Biochemist: The target is thioredoxin from Bacillales: MLAVNDTTFRNSVKQQGVTLVDFGAPWCPPCKVLKPILDELGEEYGENLSVLEVNCDESPAVATEYGIMSMPTVLVFHNGEPVEKLVGLRPKAAYESLLSKYV

The starting minibinder is: HKLSAKNLRTARRALRNMFFEIQAAIKELGLAGSLGIVRQMGKDYKEVMVDLDVDEDDFEDLMDEVYDVVETTEDPEEAIDEVKDLVQDFIDSL

Predicted structure:
């Protein structure tokens, strides 16, 4: 996953294609469980999927903009627009099912 | 005088996040199905609380009470409300 912050977020979301944005924090135990799942998806989808990581403690503006109330939360962007929101720890299959709509 | 302002803010966020995870577990798996998750959260979030200078024994007492509520309450919505109150009271005591 590529770490982004309030300064780099906008330029890191693909204008064309699919981007997953993982909103988490260092103190968040389920965020640590989710990270390898998202790393696997990024490897498997290659250039068809971009995977970003936001630390909500360091980047409160981005988290506030998208209404992130709990962690982990993953937003799915398609062509620069948010299209899906997965709240909480979800299995890899949930991501694969959801991504089949856009990839 | 107890926690730094930053640690207090972070502890409150972590404890609220833990509550939301417990609520989700109860709704998805039921009360009995959630007992293992609550136990694991007590272990994982204890490390977080210690790193933030929250009293380890006080947090362990909270999680024992949370576990007892999930184990003994028949109605999932009642259990969620009781867990919410326990976590909020703990937050307020910080």
């Amino acid at each position: 996953m590529l770490a982004v912050n309030d300064t780099t977020f906008r330029n890191s979301v693909k204008q064309q294609g699919v981007t997953l944005v993982d909103f988490g924090a260092p103190w968040c135990p389920p965020c640590k469980v989710l990270k390898p799942i998202l790393d696997e998806l990024g490897e498997e989808y290659g250039e068809n999927l971009s995977v970003l990581e936001v630390n909500c403690d360091e980047s409160p503006a981005v988290a506030t903009e998208y209404g992130i109330m709990s962690m982990p939360t993953v937003l799915v962007f398609h062509n620069g627009e948010p299209v899906e929101k997965l709240v909480g720890l979800r299995p890899k299959a949930a991501y694969e099912s959801l991504l089949s709509k856009y990839v | 005088h107890k926690l730094s302002a930053k640690n207090l803010r972070t502890a409150r966020r972590a404890l609220r996040n833990m509550f939301f995870e417990i609520q989700a577990a109860i709704k998805e798996l039921g009360l009995a199905g959630s007992l293992g998750i609550v136990r694991q959260m007590g272990k994982d979030y204890k490390e977080v609380m210690v790193d933030l200078d929250v009293d380890e024994d006080d947090f362990e007492d909270l999680m024992d009470e949370v576990y007892d509520v999930v184990e003994t309450t028949e109605d999932p919505e009642e259990a969620i409300d009781e867990v919410k109150d326990l976590v909020q009271d703990f937050i307020d005591s910080l």

The structures here are computed, so every effect on binding is a prediction rather than a measurement.

In the binder, Asn17 touches target Trp27 and Met71 and hydrogen-bonds to the latter's backbone, while Val48 rests against target Trp27 and Pro29. Is a design with histidine in place of Asn17 and tryptophan in place of Val48 worse at binding than the start?

Structural biologist: Yes, it is predicted to be far worse, so the start remains the reference, our best design so far. No reliable binding arrangement emerges; both larger rings may crowd target Trp27.

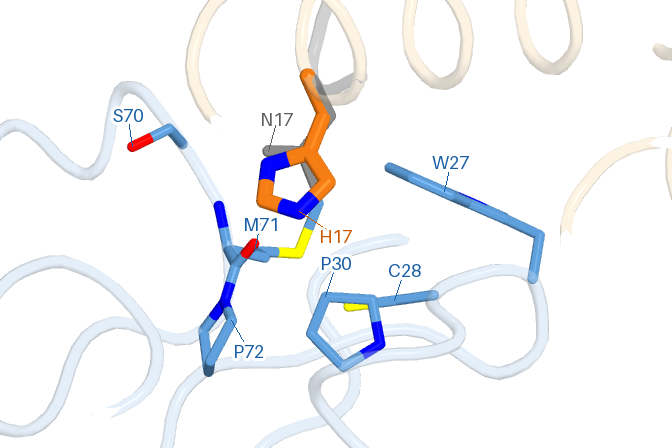
Histidine (orange) in place of Asn17 (gray), overlaid on the earlier pose, with target residues including Trp27 and Met71 in blue. Each close-up shows one of several predicted models, with close polar atoms joined by dashes; the discussion ignores those that don't recur across predictions.

Biochemist: Where does a design with glutamate in place of that same Asn17 and alanine in place of Val48 stand?

Structural biologist: Far behind the reference in predicted binding, with its placement uncertain. Glutamate's side chain cannot donate a hydrogen bond as asparagine's can, and alanine offers less nonpolar surface; either could matter.

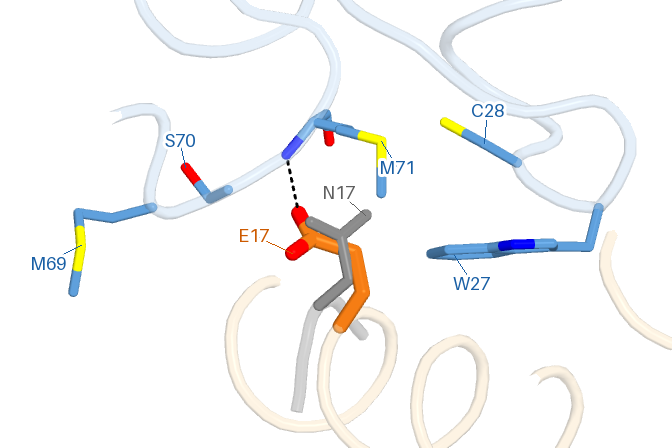
Glutamate in place of Asn17, near target Trp27 and Met71.

Biochemist: Binder Thr10, like Val48, touches target Trp27. Would isoleucine in place of each be a gain or a loss?

Structural biologist: A predicted loss. Ile10 still meets target Trp27, but Ile48 keeps only target Pro29, while binder Tyr45 picks up target Pro30. Reduced packing around the tryptophan may be the cost.

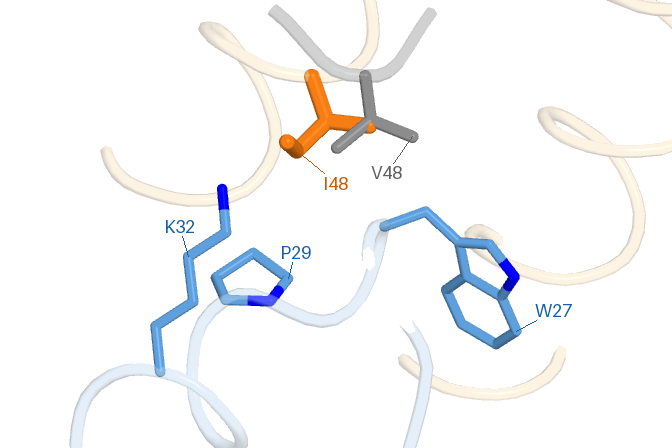
Isoleucine in place of Val48, near target Trp27 and Pro29.

Biochemist: Binder Arg13 and Ala14 both touch target Trp27, and the arginine forms a salt bridge with target Asp57. Is binding worse with leucine in place of Arg13 and methionine in place of Ala14?

Structural biologist: Yes, far worse as modelled, with no dependable pose. Leucine cannot form the salt bridge, and methionine may not fit alanine's space.

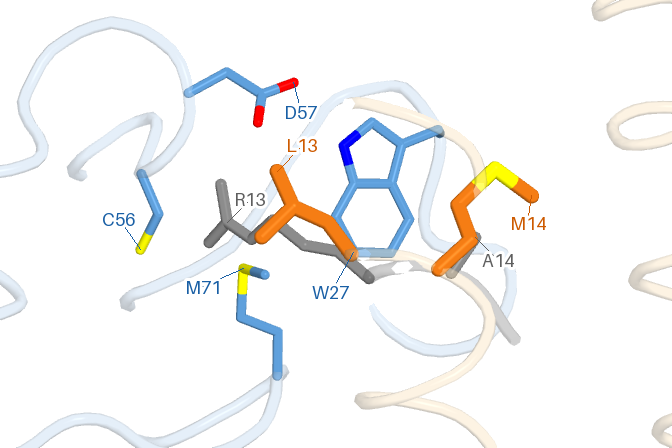
Leucine and methionine in place of Arg13 and Ala14, near target Trp27 and Asp57.

Biochemist: Binder Phe20 lies against target Ser70. Where does arginine in place of Phe20 leave us, together with serine in place of the hydrogen-bonding Asn17?

Structural biologist: Behind the reference, by prediction. The new contacts are uncertain, but serine may be too short to reach the target backbone, and arginine replaces a flat ring with a flexible, charged chain.

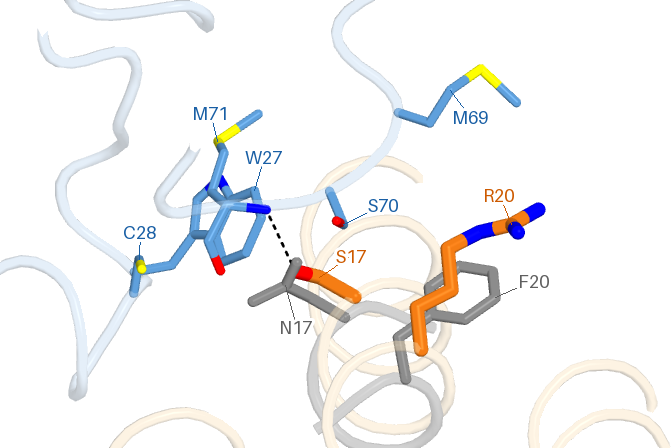
Serine and arginine in place of Asn17 and Phe20, near target Ser70 and Met71.

Biochemist: Binder Glu21 touches target Pro30, next to the proline that Val48 covers. Would isoleucine in place of Glu21 and serine in place of Val48 be a gain or a loss?

Structural biologist: A large predicted loss, without a settled pose. Small, polar serine probably makes a poor partner for the target's tryptophan and proline rings, though either change could be responsible.

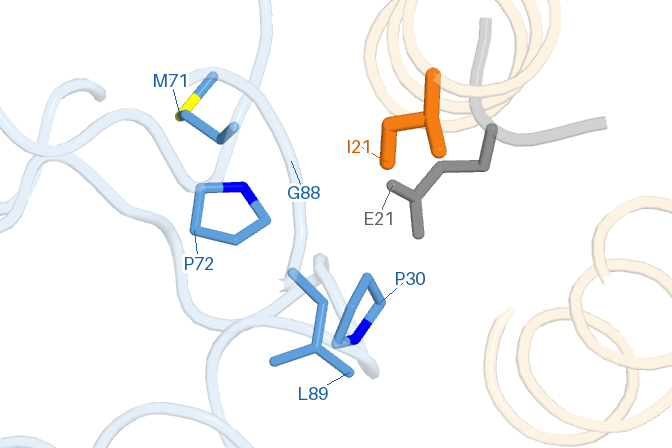
Isoleucine in place of Glu21, near target Pro30 and Pro72.

Biochemist: Is binding worse with tryptophan in place of Arg13, the partner of target Asp57, and lysine in place of Glu21, which meets target Pro30?

Structural biologist: Yes, it is expected to be much worse. The binder cannot be placed reliably; removing the salt bridge, adding bulk and reversing a charge are all possible causes.

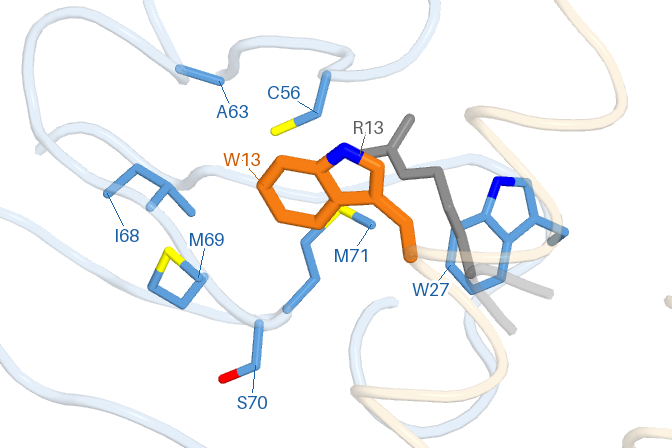
Tryptophan in place of Arg13, near target Trp27 and Met71.

Biochemist: Binder Lys2, in a loop, and Ala24, on the first helix, make no lasting target contact. Where does a design with histidine in place of Lys2 and glutamine in place of Ala24 stand?

Structural biologist: Ahead in predicted binding, so both changes enter the reference. His2 makes no lasting contact either, but Gln24 hydrogen-bonds to the backbone of target Val87, in a strand. The longer, polar side chain plausibly extends the interface, although its effect is not isolated.

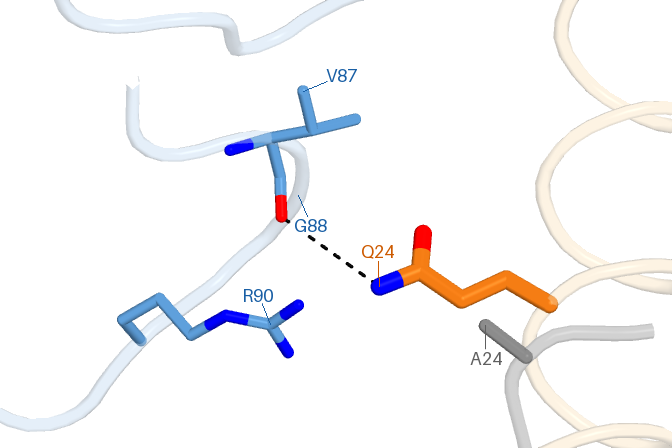
Glutamine in place of Ala24, near target Val87, Gly88 and Arg90.

Biochemist: On that new reference, would tyrosine in place of Ala14 and serine in place of Asn17, both against target Trp27, be a gain or a loss?

Structural biologist: A large computed loss, leaving the contacts unresolved. Tyrosine may hold the helix away from the target, while serine may forfeit the backbone hydrogen bond.

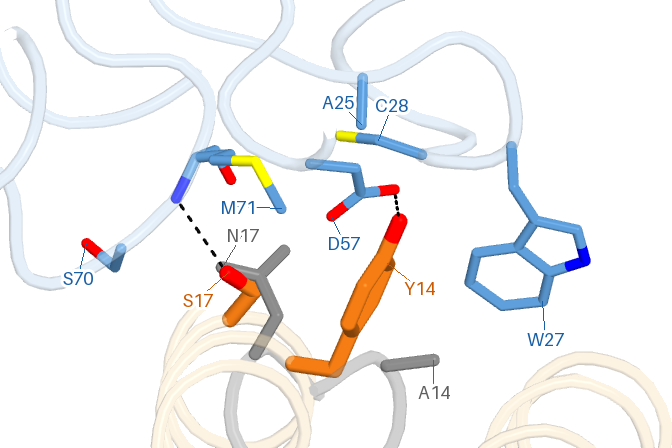
Tyrosine and serine in place of Ala14 and Asn17, near target Trp27 and Met71.

Biochemist: Tyr45, on the binder's second helix, rests on target Pro29. Is binding worse with histidine in place of Tyr45 and glycine in place of Ala14?

Structural biologist: Yes, far worse in the prediction, with no trustworthy pose. Glycine removes the methyl that meets target Trp27 and may loosen the helix; histidine may cover the proline less well.

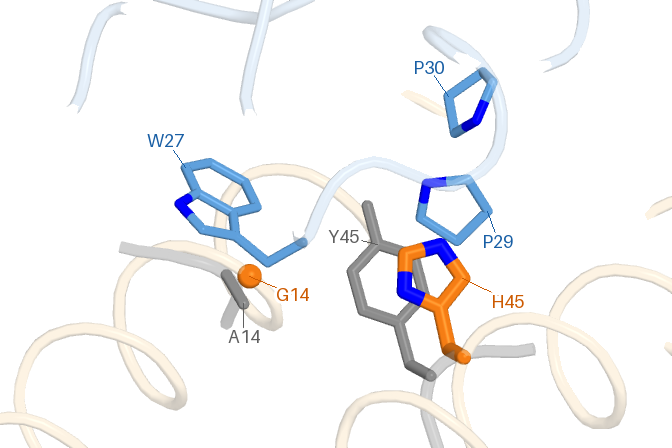
Histidine and glycine in place of Tyr45 and Ala14, near target Trp27 and Pro29.

Biochemist: Binder Asp44 also touches target Pro29. Where do glutamate in place of Asp44 and glutamine in place of Tyr45 put the design?

Structural biologist: Far behind the reference, as modelled, and without a clear pose. Aromatic rings often pack well against proline, so losing tyrosine is a plausible cause.

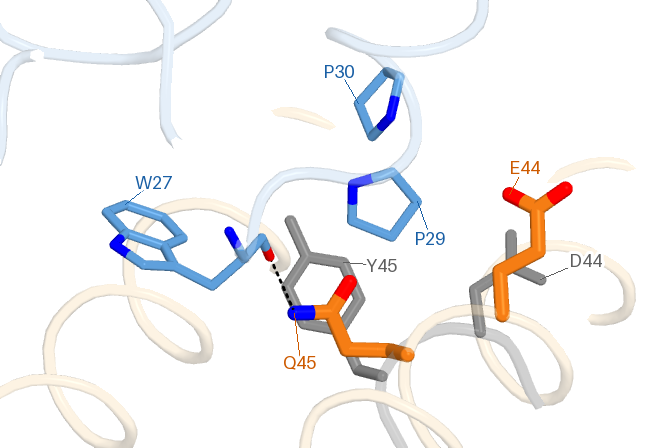
Glutamate and glutamine in place of Asp44 and Tyr45, near target Pro29 and Pro30.

Biochemist: At those same contacts, would asparagine in place of Asp44 and glutamate in place of Tyr45 be a gain or a loss?

Structural biologist: A large predicted loss, again with uncertain placement. Trading the ring for a charge probably suits the nonpolar proline poorly, though asparagine may contribute.

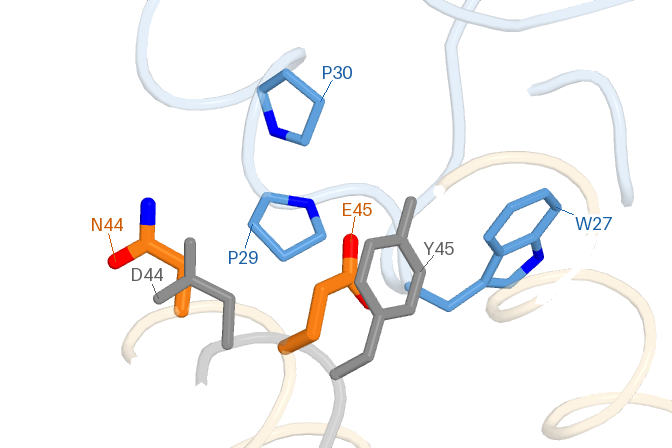
Asparagine and glutamate in place of Asp44 and Tyr45, near target Pro29 and Pro30.

Biochemist: In the reference, binder Glu28 forms a salt bridge with target Arg90. Is binding worse with histidine in place of Glu28 and alanine in place of Asn17, the partner of target Met71?

Structural biologist: Yes, it is computed to be far worse, with no convincing arrangement. Alanine's side chain cannot hydrogen-bond and histidine is mostly neutral, so both polar links are probably lost.

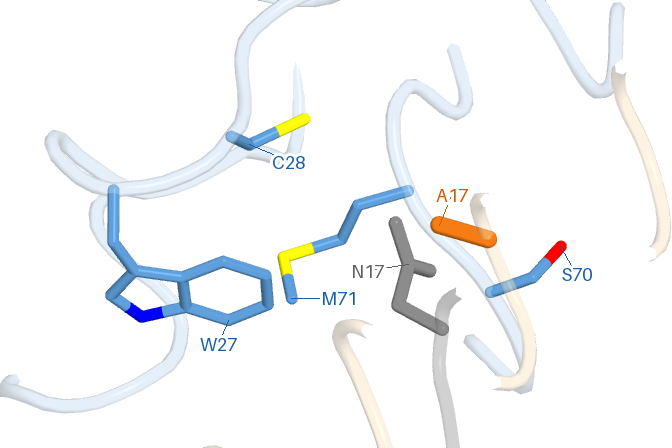
Alanine in place of Asn17, near target Trp27 and Met71.

Biochemist: Neither Phe19 on the binder's first helix nor Met41 on its second consistently touches the target. Where does a design with tyrosine in place of Phe19 and isoleucine in place of Met41 stand?

Structural biologist: Far ahead in predicted binding, and it becomes the reference. Neither new residue consistently touches the target, so contacts do not explain this. One or both might steady the binder's helices.

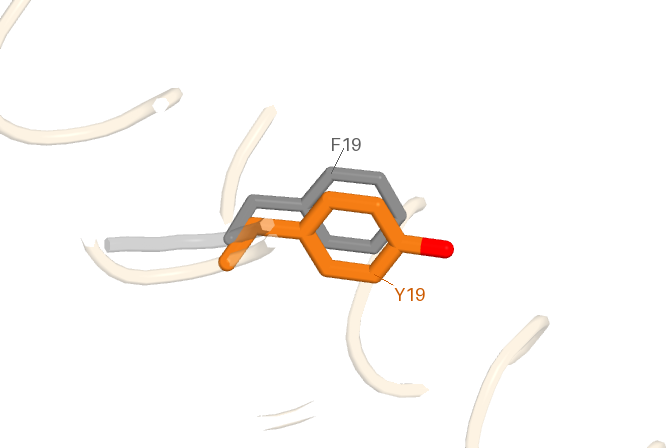
Tyrosine in place of Phe19, with no target residue close enough to show.

Biochemist: Binder Arg13 now contacts only target Asp57, and Glu21 still meets target Pro30. Would lysine in place of Arg13 and proline in place of Glu21 be a gain or a loss?

Structural biologist: A large predicted loss. Lys13 keeps the salt bridge and touches target Trp27, and binder Tyr45 reaches target Pro30, but Pro21 has no stable target contact. That lost packing and proline's tendency to disrupt helices seem the likelier causes.

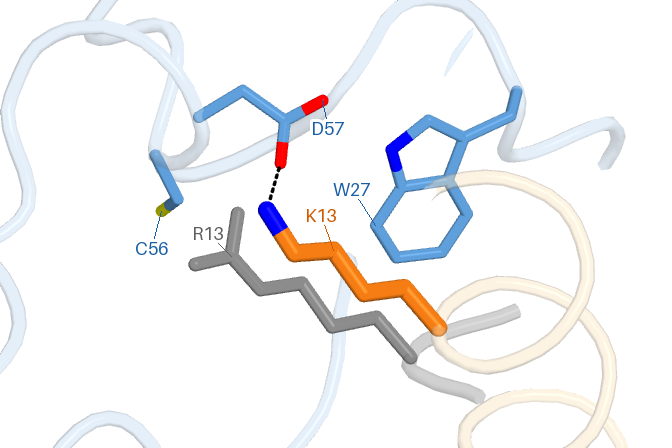
Lysine in place of Arg13, near target Trp27 and Asp57.

Biochemist: Is binding worse with tryptophan in place of Thr10 and methionine in place of Asn17, both neighbours of target Trp27?

Structural biologist: Yes, much worse by prediction, with the pose unresolved. Methionine lacks asparagine's hydrogen-bonding amide, and the added tryptophan may be too bulky.

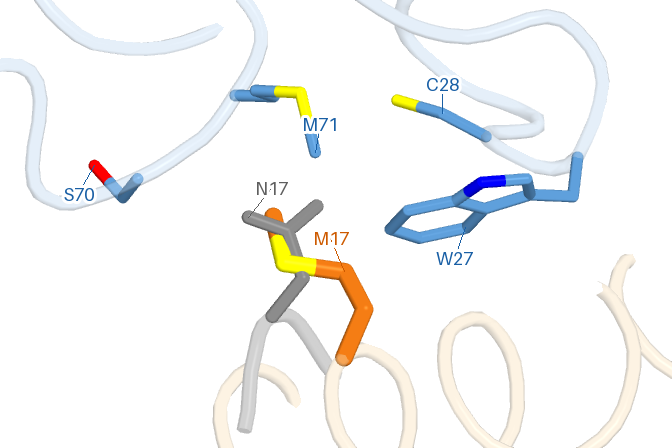
Methionine in place of Asn17, near target Trp27 and Met71.

Biochemist: Where do we stand with phenylalanine in place of both Ala14 and Tyr45, which touch target Trp27 and Pro29 respectively?

Structural biologist: Far behind the reference in modelled binding, with no reliable placement. Crowding at position 14 seems likely, though tyrosine's missing hydroxyl could also matter.

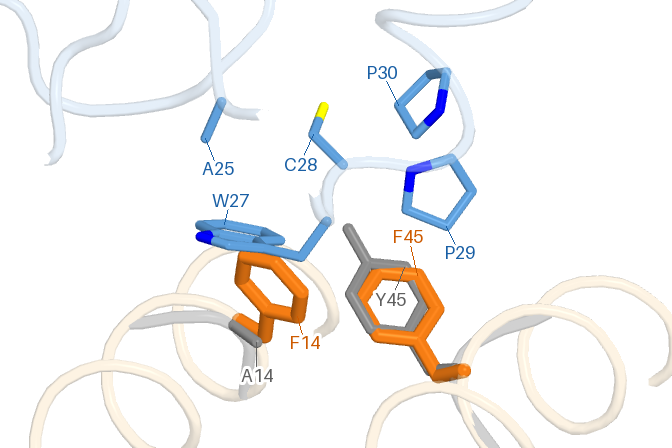
Phenylalanine in place of Ala14 and Tyr45, overlaid on the earlier pose near target Trp27 and Pro29.

Biochemist: Binder Gln24 now only grazes target Val87 and Gly88, while Asp44 still meets target Pro29. Would isoleucine in place of Gln24 and methionine in place of Asp44 be a gain or a loss?

Structural biologist: A large predicted loss. Ile24 brushes target Val87, Met44 keeps the proline contact, and binder Arg13 regains target Trp27, so the contacts offer little explanation. Polar side chains may suit one or both sites better.

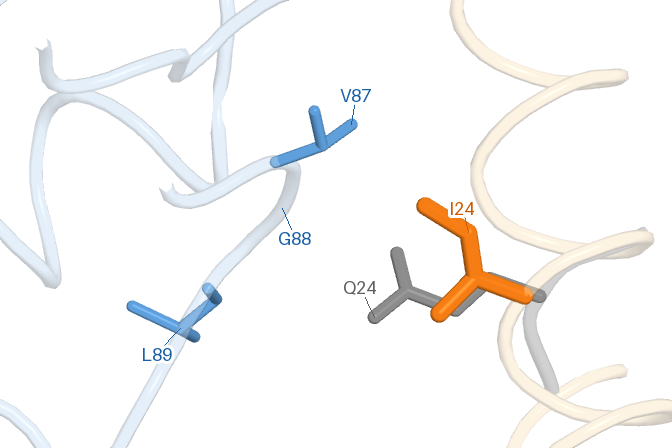
Isoleucine in place of Gln24, near target Val87 and Gly88.

Biochemist: Which design is best overall?

Structural biologist: The one carrying His2, Tyr19, Gln24 and Ile41, predicted to bind far better than the start, with a confidently modelled interface: HHLSAKNLRTARRALRNMYFEIQQAIKELGLAGSLGIVRQIGKDYKEVMVDLDVDEDDFEDLMDEVYDVVETTEDPEEAIDEVKDLVQDFIDSL

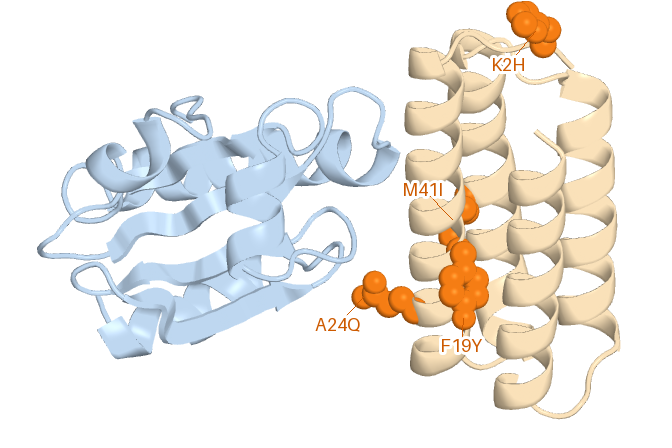
The final complex, with the target pale blue, the binder pale orange and side chains that differ from the start as orange spheres.

Biochemist: What does this target want from a binder?

Structural biologist: The predictions favor two helices fitted around target Trp27, Pro29 and Pro30. On the first, Thr10 and a small Ala14 meet the tryptophan, as does Asn17, whose amide bonds to the backbone of target Met71. Positively charged Arg13 pairs with target Asp57, aromatic Phe20 covers target Ser70, and Glu21 lies against target Pro30. On the second, Asp44, aromatic Tyr45 and compact, nonpolar Val48 gather around target Pro29.

They also favor Gln24 with His2, and Tyr19 with Ile41, all outside that core. They disfavor replacing Asn17 or Tyr45, bulk or glycine at 14, proline at 21, and removing salt bridges. Because the changes come in pairs, each single-position preference remains an inference.